Q: The target here is a CBS domain-containing protein from Oceanospirillaceae, and the binder is a 94-residue minibinder. Structures and effects on binding alike are a prediction model's reasonable guesses; nothing has been measured, and whether any of these designs really binds is unknown.
Target sequence: MTIESIKVRSCMDESILPLTPDTPLIVATTALCKNKLTGLPVVDSSLKVIGFLSEQDCIGKILNESFYGYTDATVKDVMQTDIVSISPETSIIDLAQQMKSNRPRVYPVVESERLLGVISRTDVLTALKRHIKKMKSTQI
Starting binder: MSEEEFRKKLEEFAKSDDPDIAEIAKSLLNSIGNPQLAVIAFQHLLIAYLDEIKDQDAVIKLAKLVVKYAEKDLDKYYEMAIKLLEEMKEEKSQ

Predicted structure:
């Protein structure tokens, strides 16, 4: 298996609990902190990705509004709706190239509009490291 | 369980003497209408309030209610909710 054949599907995190649009923003903050992710996808009742909430969006809300405004807000009030998603069939090398520029550090992985998981820079690096280690083992 | 039955039972929890249970129930009332979304939303709410909840019997009853409402959709988010409920029961029994 070459490095170019490693797909997002084999590296993505399928265990992430997505947000809903009506999740209170303060509750979503806890979710971001617990997952140690810079963002989480937002899904509708069909598990279709309709938004993305980032730490930057949350910080922006706090800085631009009162703390009471933050505690009254929901995810849909703050989330980005212009979503960049990744196919599970994307190679990790192609994704790594996208991640080199000023682009999202976490991507929803989507197939037929439905959320399958998320993939982060850490996930990509972990997969690459595992591949490099495997190559060293087979040399012996 | 119908959405109307679920709503009625949630309204009872919204009157709880435990303000965190009441807040969880009130938040769920705003987002019911789909069992999958309800079970996703509930898990986030529970995790955020878990350390502050005083009435552990009531929160387990609420979790059972949500799981019962969502049992028609046996997807990975339902399975996560079942696992969380089992962990809550184990902690209570210590």
How does the starting design sit?

A: In the predicted complex, the binder uses its helices 3 and 5, plus the loop leading into helix 3. From helix 3, Leu37, Ile40, Gln43 and His44 meet the target's loop from Leu17 to Thr20, while Leu45, Ile47 and Ala48 lie along the target helix containing Val27, Thr30 and Lys34. From helix 5, Lys76 hydrogen-bonds to the target's backbone at Glu14 and Leu116, Tyr77 rests against Leu17, Pro18 and Leu47, and Met80 touches Leu17. In the loop, Asn34 sits against the target's Ser45.

Q: Trial 1 changes a residue in that loop, Ile32Ser. Is it likely to strengthen binding?

A: Yes, likely; the design is predicted to bind better and becomes the incumbent. Ile32 has no steady contact with the target. With serine there, the binder's own backbone at position 32 hydrogen-bonds to the target's Asp22. The serine side chain isn't what makes that bond, but a small polar residue probably suits an exposed loop better than a greasy one with nothing to cover.

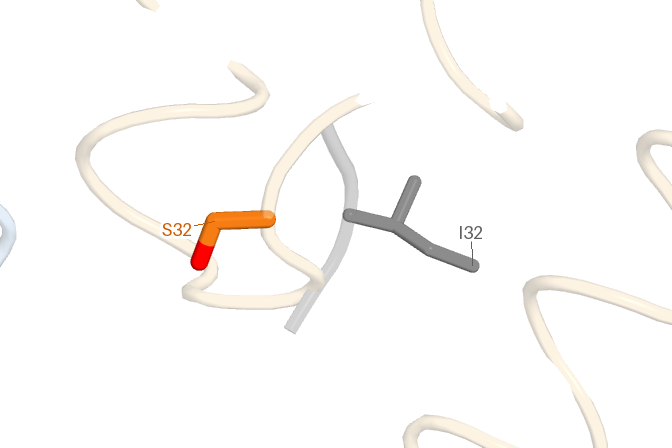
Close-up of Ile32Ser, with the old side chain in gray and the new one in orange; no target residue, which would be blue, is close enough to be drawn. Only one of the repeated predictions is pictured each time, with dashes for its possible hydrogen bonds; some don't hold up in repeat predictions, and the text doesn't count them.

Q: Trial 2 is Met80Arg, on helix 5. Stronger binder, weaker binder, or no change?

A: Weaker binder, by a large predicted margin, so the incumbent stays. Met80 now lies against the target's Ser15. Arg80 hydrogen-bonds to the backbone of that same serine, yet contacts disappear elsewhere: Ser31 and Ser32 both let go of Asp22, and Leu37 loses Val43. One new bond seems not to make up for swapping a greasy side chain for a charged one.

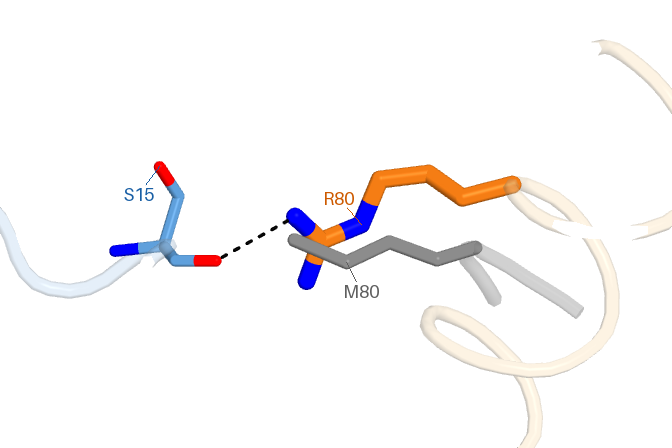
Close-up of Met80Arg beside the target's Ser15, with the old binder laid onto the new pose.

Q: Trial 3 makes three changes together: Ser27Ala on helix 2, Gln56Asn on helix 4 and Met80Phe on helix 5. Is binding to the target preserved, improved, or reduced?

A: Reduced, and the predicted drop is large; the incumbent is kept. The model no longer settles on a trustworthy placement, so there are no new contacts to read. Beforehand, Ser27 only grazes Pro24 of the target and Gln56 has no steady contact, leaving Met80, against Ser15, as the one clear interface residue of the three. That makes Met80Phe a natural suspect, but nothing here separates it from the other two.

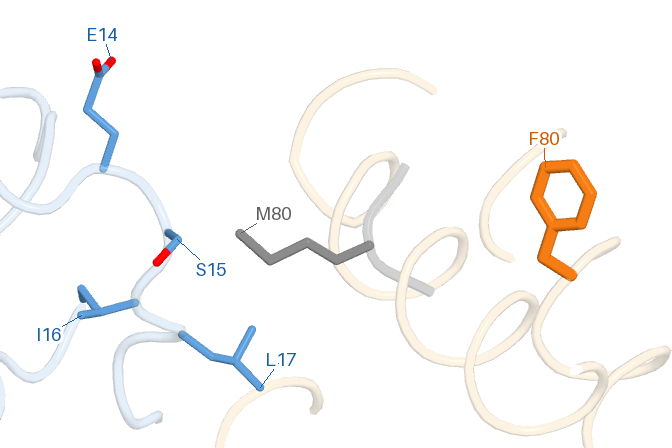
Close-up of Met80Phe near the target's Glu14, Ser15, Ile16 and Leu17, with the variant laid onto the earlier design's pose.

Q: Trial 4 is Leu37Met, at the start of helix 3. Is binding gained or reduced?

A: Neither; it's predicted to be about unchanged, and the incumbent remains. Leu37 touches the target's Thr20, Val43, Asp44 and Ser45. Met37 keeps all of these but Val43, and the neighbouring Asn34 loses its contact with Ser45. Methionine is also greasy and of similar size, which probably explains why the swap is tolerated.

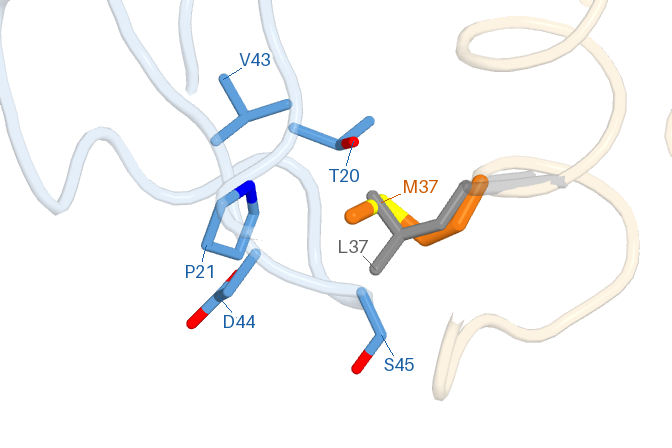
Close-up of Leu37Met, with the target's Thr20, Pro21, Val43, Asp44 and Ser45.

Q: Trial 5 is Asn34Ala, in the loop just before helix 3. Does it weaken or strengthen binding to the target?

A: It weakens it, and the predicted loss is large, so the incumbent stands. Asn34 rests against the target's Ser45. With alanine, the model can't place the complex with confidence. Alanine has neither the reach nor the polar group of asparagine, so the likely cost is that contact with Ser45.

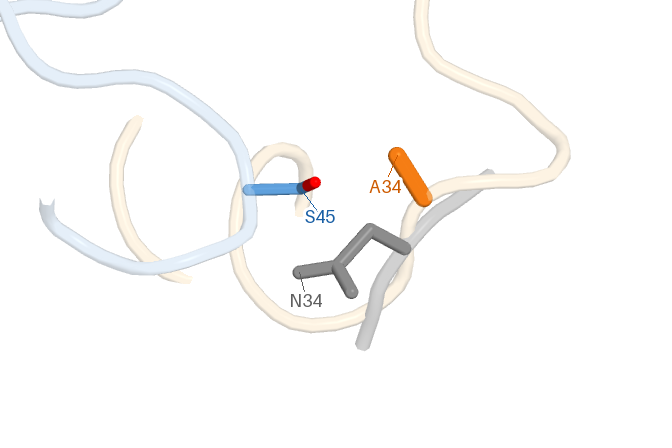
Close-up of Asn34Ala beside the target's Ser45.

Q: Trial 6 returns to position 32 with Ser32Glu. In which direction does it shift affinity for the target?

A: Neither direction; affinity is expected to stay about the same, and the incumbent keeps serine. The backbone at position 32 still hydrogen-bonds to the target's Asp22, whichever side chain is present. That bond doesn't depend on the serine side chain, which may be why a larger, charged residue is accepted.

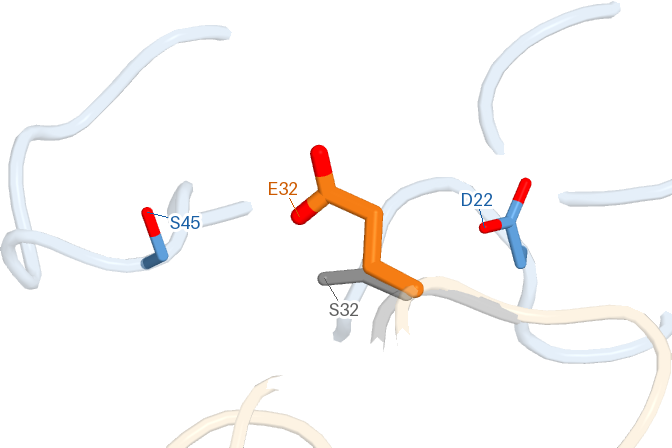
Close-up of Ser32Glu, with the target's Asp22 and Ser45.

Q: Trial 7 is Lys76His, on helix 5. Is it likely to strengthen binding?

A: No, it probably weakens it, and by a lot; the incumbent is retained. The side chain of Lys76 hydrogen-bonds to the target's backbone at Glu14 and Leu116. His76 has no steady contact at all. Nearby, Tyr77 loses Leu17, Met80 loses Ser15 and Leu37 loses Val43. Histidine is shorter than lysine, so it probably can't reach the same backbone positions.

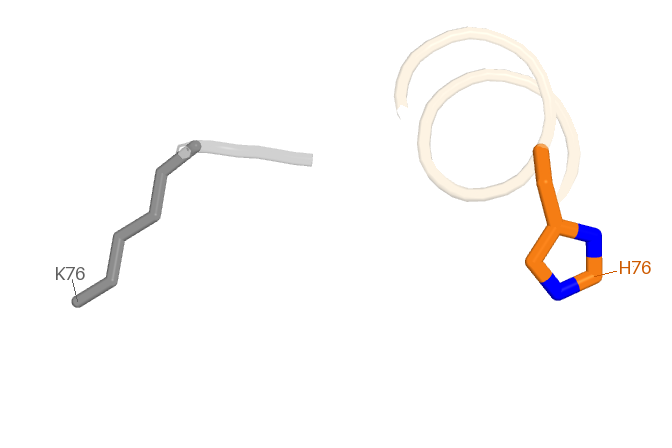
Close-up of Lys76His, with the old binder laid onto the new pose; no target residue is close enough to be drawn.

Q: Trial 8 tries position 34 again, this time as Asn34Glu. Stronger binder, weaker binder, or no change?

A: Stronger binder, the model predicts, and this design becomes the incumbent. Glu34 sits against the target's Ser45 just as Asn34 does. Elsewhere, Met80 moves its contact from Ser15 to Leu17. Glutamate is long enough and polar enough to keep the Ser45 contact that alanine gives up, but the contacts don't show why it should beat asparagine.

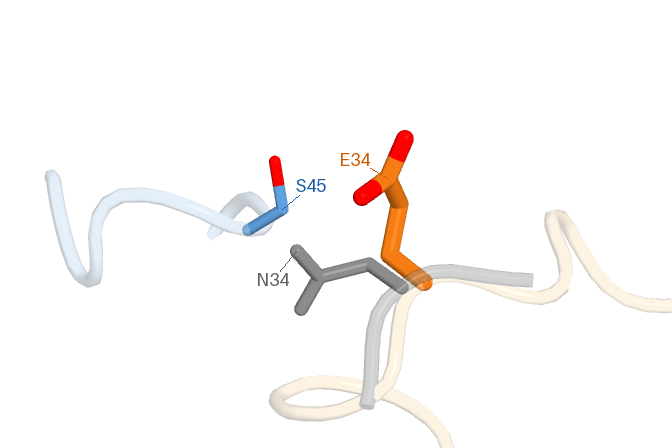
Close-up of Asn34Glu beside the target's Ser45.

Q: Trial 9 combines Ser32Leu in the loop, Leu37Ile on helix 3 and Asp75Gln in the loop before helix 5. Is binding preserved, improved, or reduced?

A: Reduced, with a large predicted loss, and the incumbent is unchanged. The placement becomes too uncertain to read. What is at stake is the backbone bond from Ser32 to the target's Asp22, Leu37's contacts with Thr20, Val43, Asp44 and Ser45, and a faint touch between Asp75 and Leu47. Any of the three changes, or their combination, could be responsible.

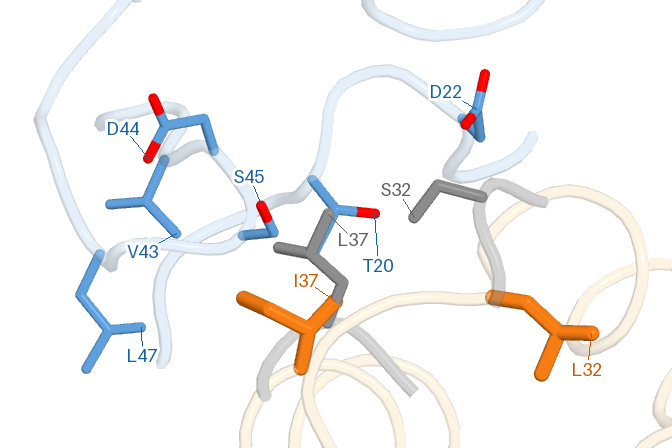
Close-up of Leu37Ile and Ser32Leu, with the target's Thr20, Asp22, Val43, Asp44, Ser45 and Leu47.

Q: Trial 10 repeats Met80Arg, now with Glu34 in place. Is binding gained or reduced?

A: Reduced, according to the prediction, though less severely than in trial 2; the incumbent stays. Arg80 keeps the contact Met80 has with the target's Leu17 and adds a hydrogen bond to the backbone of Ser15. On contacts alone that looks like a gain, so they don't explain the loss. One possibility is that burying a charge beside greasy Leu17 costs more than the bond returns.

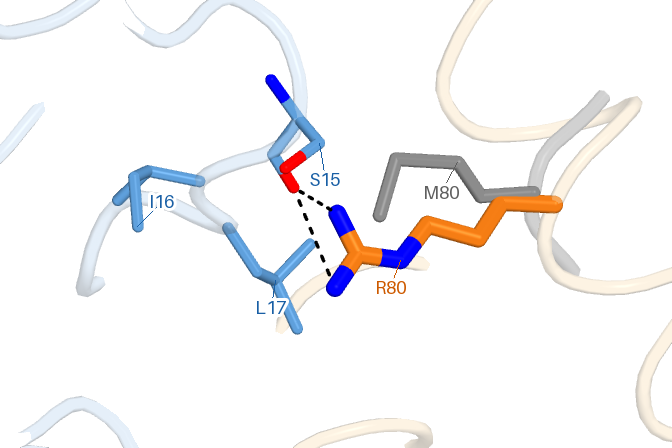
Close-up of Met80Arg, with the target's Ser15, Ile16 and Leu17.

Q: Trial 11 is Lys76Tyr, at the helix 5 position that was histidine in trial 7. Does it weaken or strengthen binding?

A: It weakens it, again by a large predicted margin, and the incumbent keeps its lysine. Tyr76 makes no steady contact, so the hydrogen bonds to the target's backbone at Glu14 and Leu116 are gone. The neighbouring Tyr77 also loses Leu17, Pro18 and Leu47. A bulky aromatic ring seems a poor stand-in for a long, flexible, charged chain.

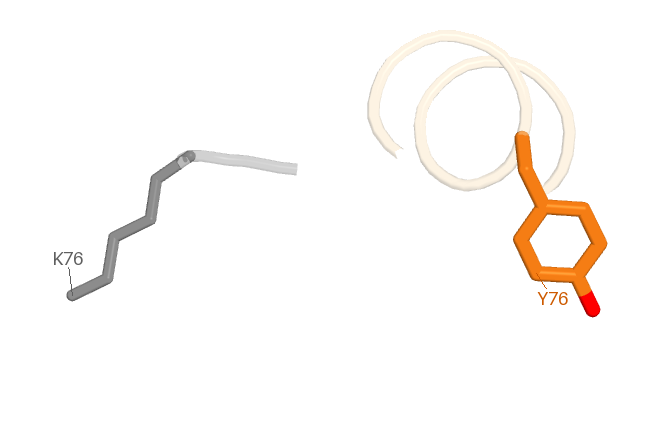
Close-up of Lys76Tyr, with the old binder laid onto the new pose; no target residue is close enough to be drawn.

Q: Trial 12 is Ile47Ala, further along helix 3. In which direction does it shift affinity?

A: Neither direction; affinity is predicted to hold about level, and the incumbent stays as it is. Ile47 rests against the target's Lys34. Ala47 loses that side-chain contact, but the binder's backbone there now hydrogen-bonds to Lys34. One contact probably offsets the other, so a large greasy residue doesn't look essential here.

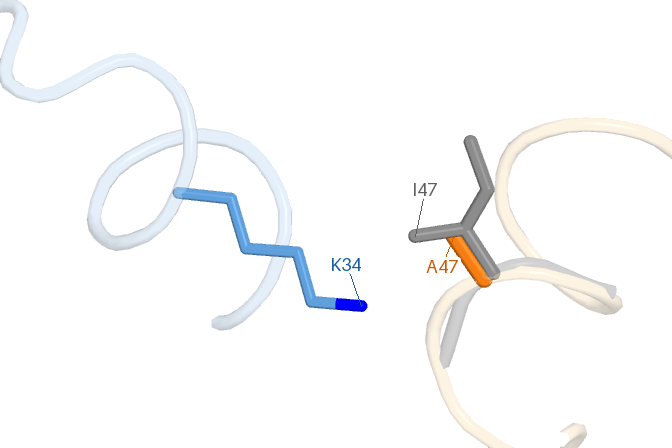
Close-up of Ile47Ala beside the target's Lys34.

Q: Trial 13 is Ile40Tyr, in the middle of the helix 3 contact surface. Is it likely to strengthen binding?

A: No, it probably weakens it, and severely, so the incumbent remains. Ile40 nestles against the target's Leu17, Pro18 and Thr20. With tyrosine, the model finds no placement it trusts. Tyrosine is much larger and carries a polar hydroxyl, so it probably doesn't fit the space that isoleucine fills.

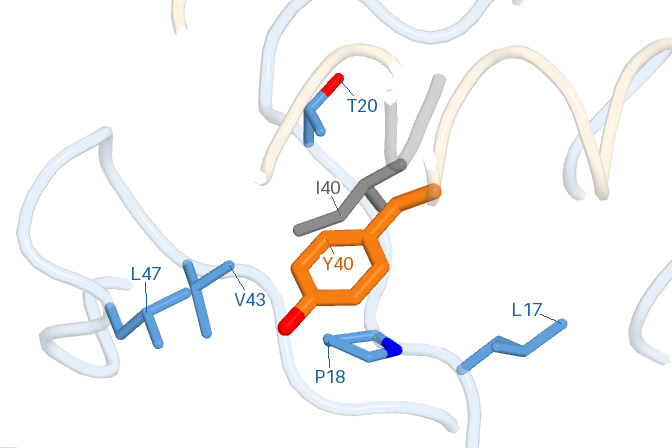
Close-up of Ile40Tyr, with the target's Leu17, Pro18, Thr20, Val43 and Leu47.

Q: Trial 14 joins Ala41Leu on helix 3, Lys64Glu on helix 4 and Glu86Lys on helix 5. Stronger binder, weaker binder, or no change?

A: Stronger binder, by prediction, and all three changes enter the incumbent. Ala41 only brushes the target's Thr20 and Thr23, whereas Leu41 sits firmly against Thr23. Positions 64 and 86 have no steady contact before or after, and Met80 loses Leu17. The larger greasy side chain at 41 may well help, but the three changes were never tested apart.

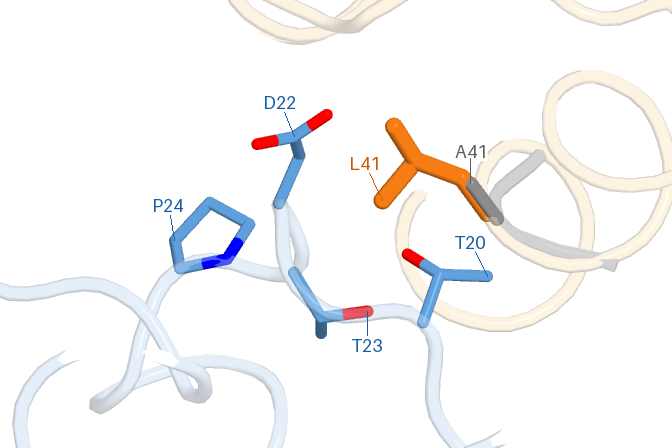
Close-up of Ala41Leu, with the target's Thr20, Asp22, Thr23 and Pro24.

Q: Trial 15 changes three helix 3 residues: Gln36Ser/His44Phe/Ile47Gln. Is binding preserved, improved, or reduced?

A: Reduced, with a large predicted drop; the incumbent is kept. The new placement isn't reliable enough to read. Before the change, Gln36 touches the target's Leu47, Ile47 touches Lys34, and His44 touches Leu17 and Leu19 while hydrogen-bonding to the backbone of Pro18. Phenylalanine's side chain can't make such a bond, which may contribute, but the trial doesn't isolate it.

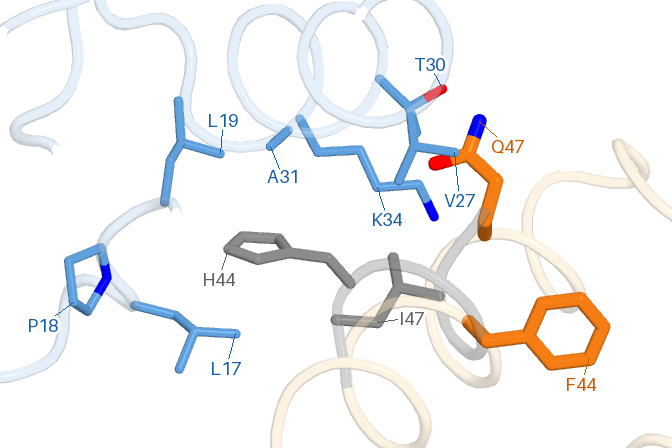
Close-up of His44Phe and Ile47Gln, with the target's Leu17, Pro18, Leu19, Val27, Thr30, Ala31 and Lys34; the variant is laid onto the earlier design's pose.

Q: Trial 16 changes position 44 alone, as His44Tyr. Is binding gained or reduced?

A: Reduced, the model expects, and the incumbent keeps histidine. Tyr44 still touches the target's Leu17 and Leu19, adds Ala31, and hydrogen-bonds to the backbone of Leu17 instead of Pro18. Meanwhile Leu45 loses Pro24 and Ala48 loses Thr30. Tyrosine's extra bulk may disturb these neighbours.

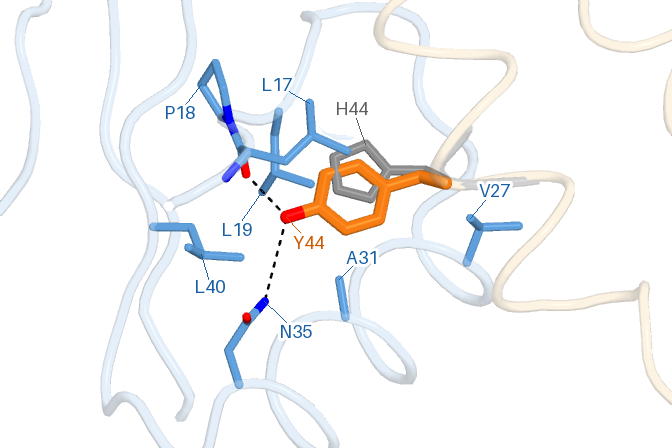
Close-up of His44Tyr, with the target's Leu17, Pro18, Leu19, Val27, Ala31, Asn35 and Leu40.

Q: Trial 17 is Tyr77Asp, on helix 5. Does it weaken or strengthen binding?

A: It weakens it, the prediction says, so the incumbent stands. Tyr77 lies against the target's Leu17, Pro18 and Leu47; Asp77 has no steady contact. Lys76 also loses its bonds to the backbone of Glu14 and Leu116, and Leu37 loses Val43. A small charged side chain probably can't replace a broad aromatic one on this greasy patch.

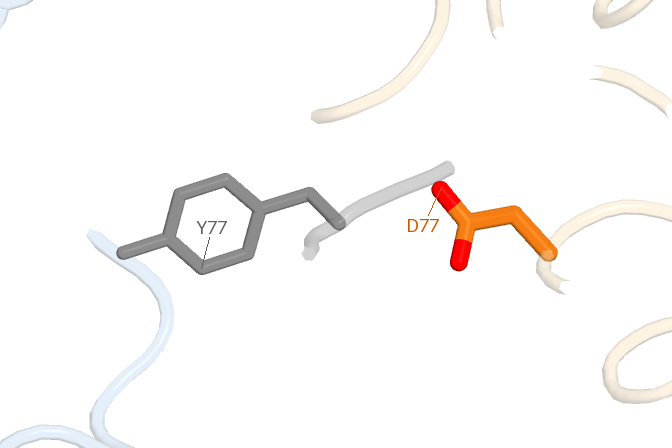
Close-up of Tyr77Asp, with the old binder laid onto the new pose; no target residue is close enough to be drawn.

Q: Which design comes out best, and what does this target want from a binder?

A: The best is the incumbent after trial 14, carrying Ile32Ser, Asn34Glu, Ala41Leu, Lys64Glu and Glu86Lys. It is predicted to bind far better than the starting design.
Final binder: MSEEEFRKKLEEFAKSDDPDIAEIAKSLLNSSGEPQLAVILFQHLLIAYLDEIKDQDAVIKLAELVVKYAEKDLDKYYEMAIKLLKEMKEEKSQ

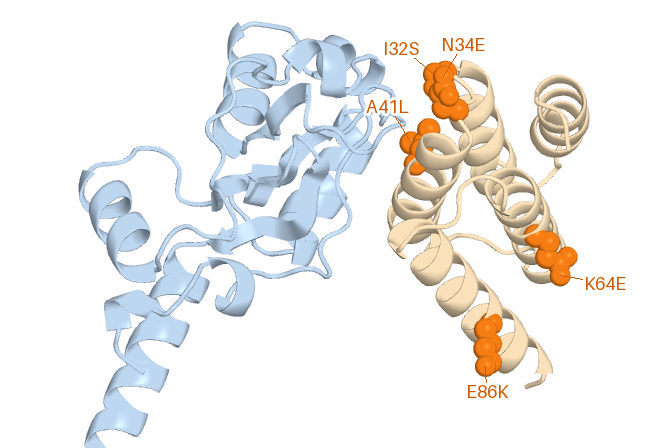
The whole final complex, with the target in pale blue, the binder in pale orange and the side chains that differ from the start as orange spheres.

Q: And the lessons, position by position?

A: The predictions favor keeping lysine at 76, where its long, charged side chain bonds to the target's backbone; histidine and tyrosine both fail badly there. They favor an aromatic residue at 77 over a small acid, and a compact greasy one at 40 over tyrosine. At 44, histidine is preferred to tyrosine, with phenylalanine tested only in company. Methionine at 80 beats arginine both times, so a new hydrogen bond is no guarantee of a gain.

In the loop, position 34 wants a polar side chain that reaches the target's Ser45: glutamate does best, asparagine next, alanine poorly. Position 32 does well with serine or glutamate, while leucine appears only in a failed combination. Leucine or methionine serves at 37, and isoleucine or alanine at 47. Leucine at 41 is promising but unproven on its own.

What to avoid is charge against the greasy patch around Leu17, bulk where helix 3 fits closely, and any shortening of the side chains that reach Ser45 or the backbone at Glu14 and Leu116.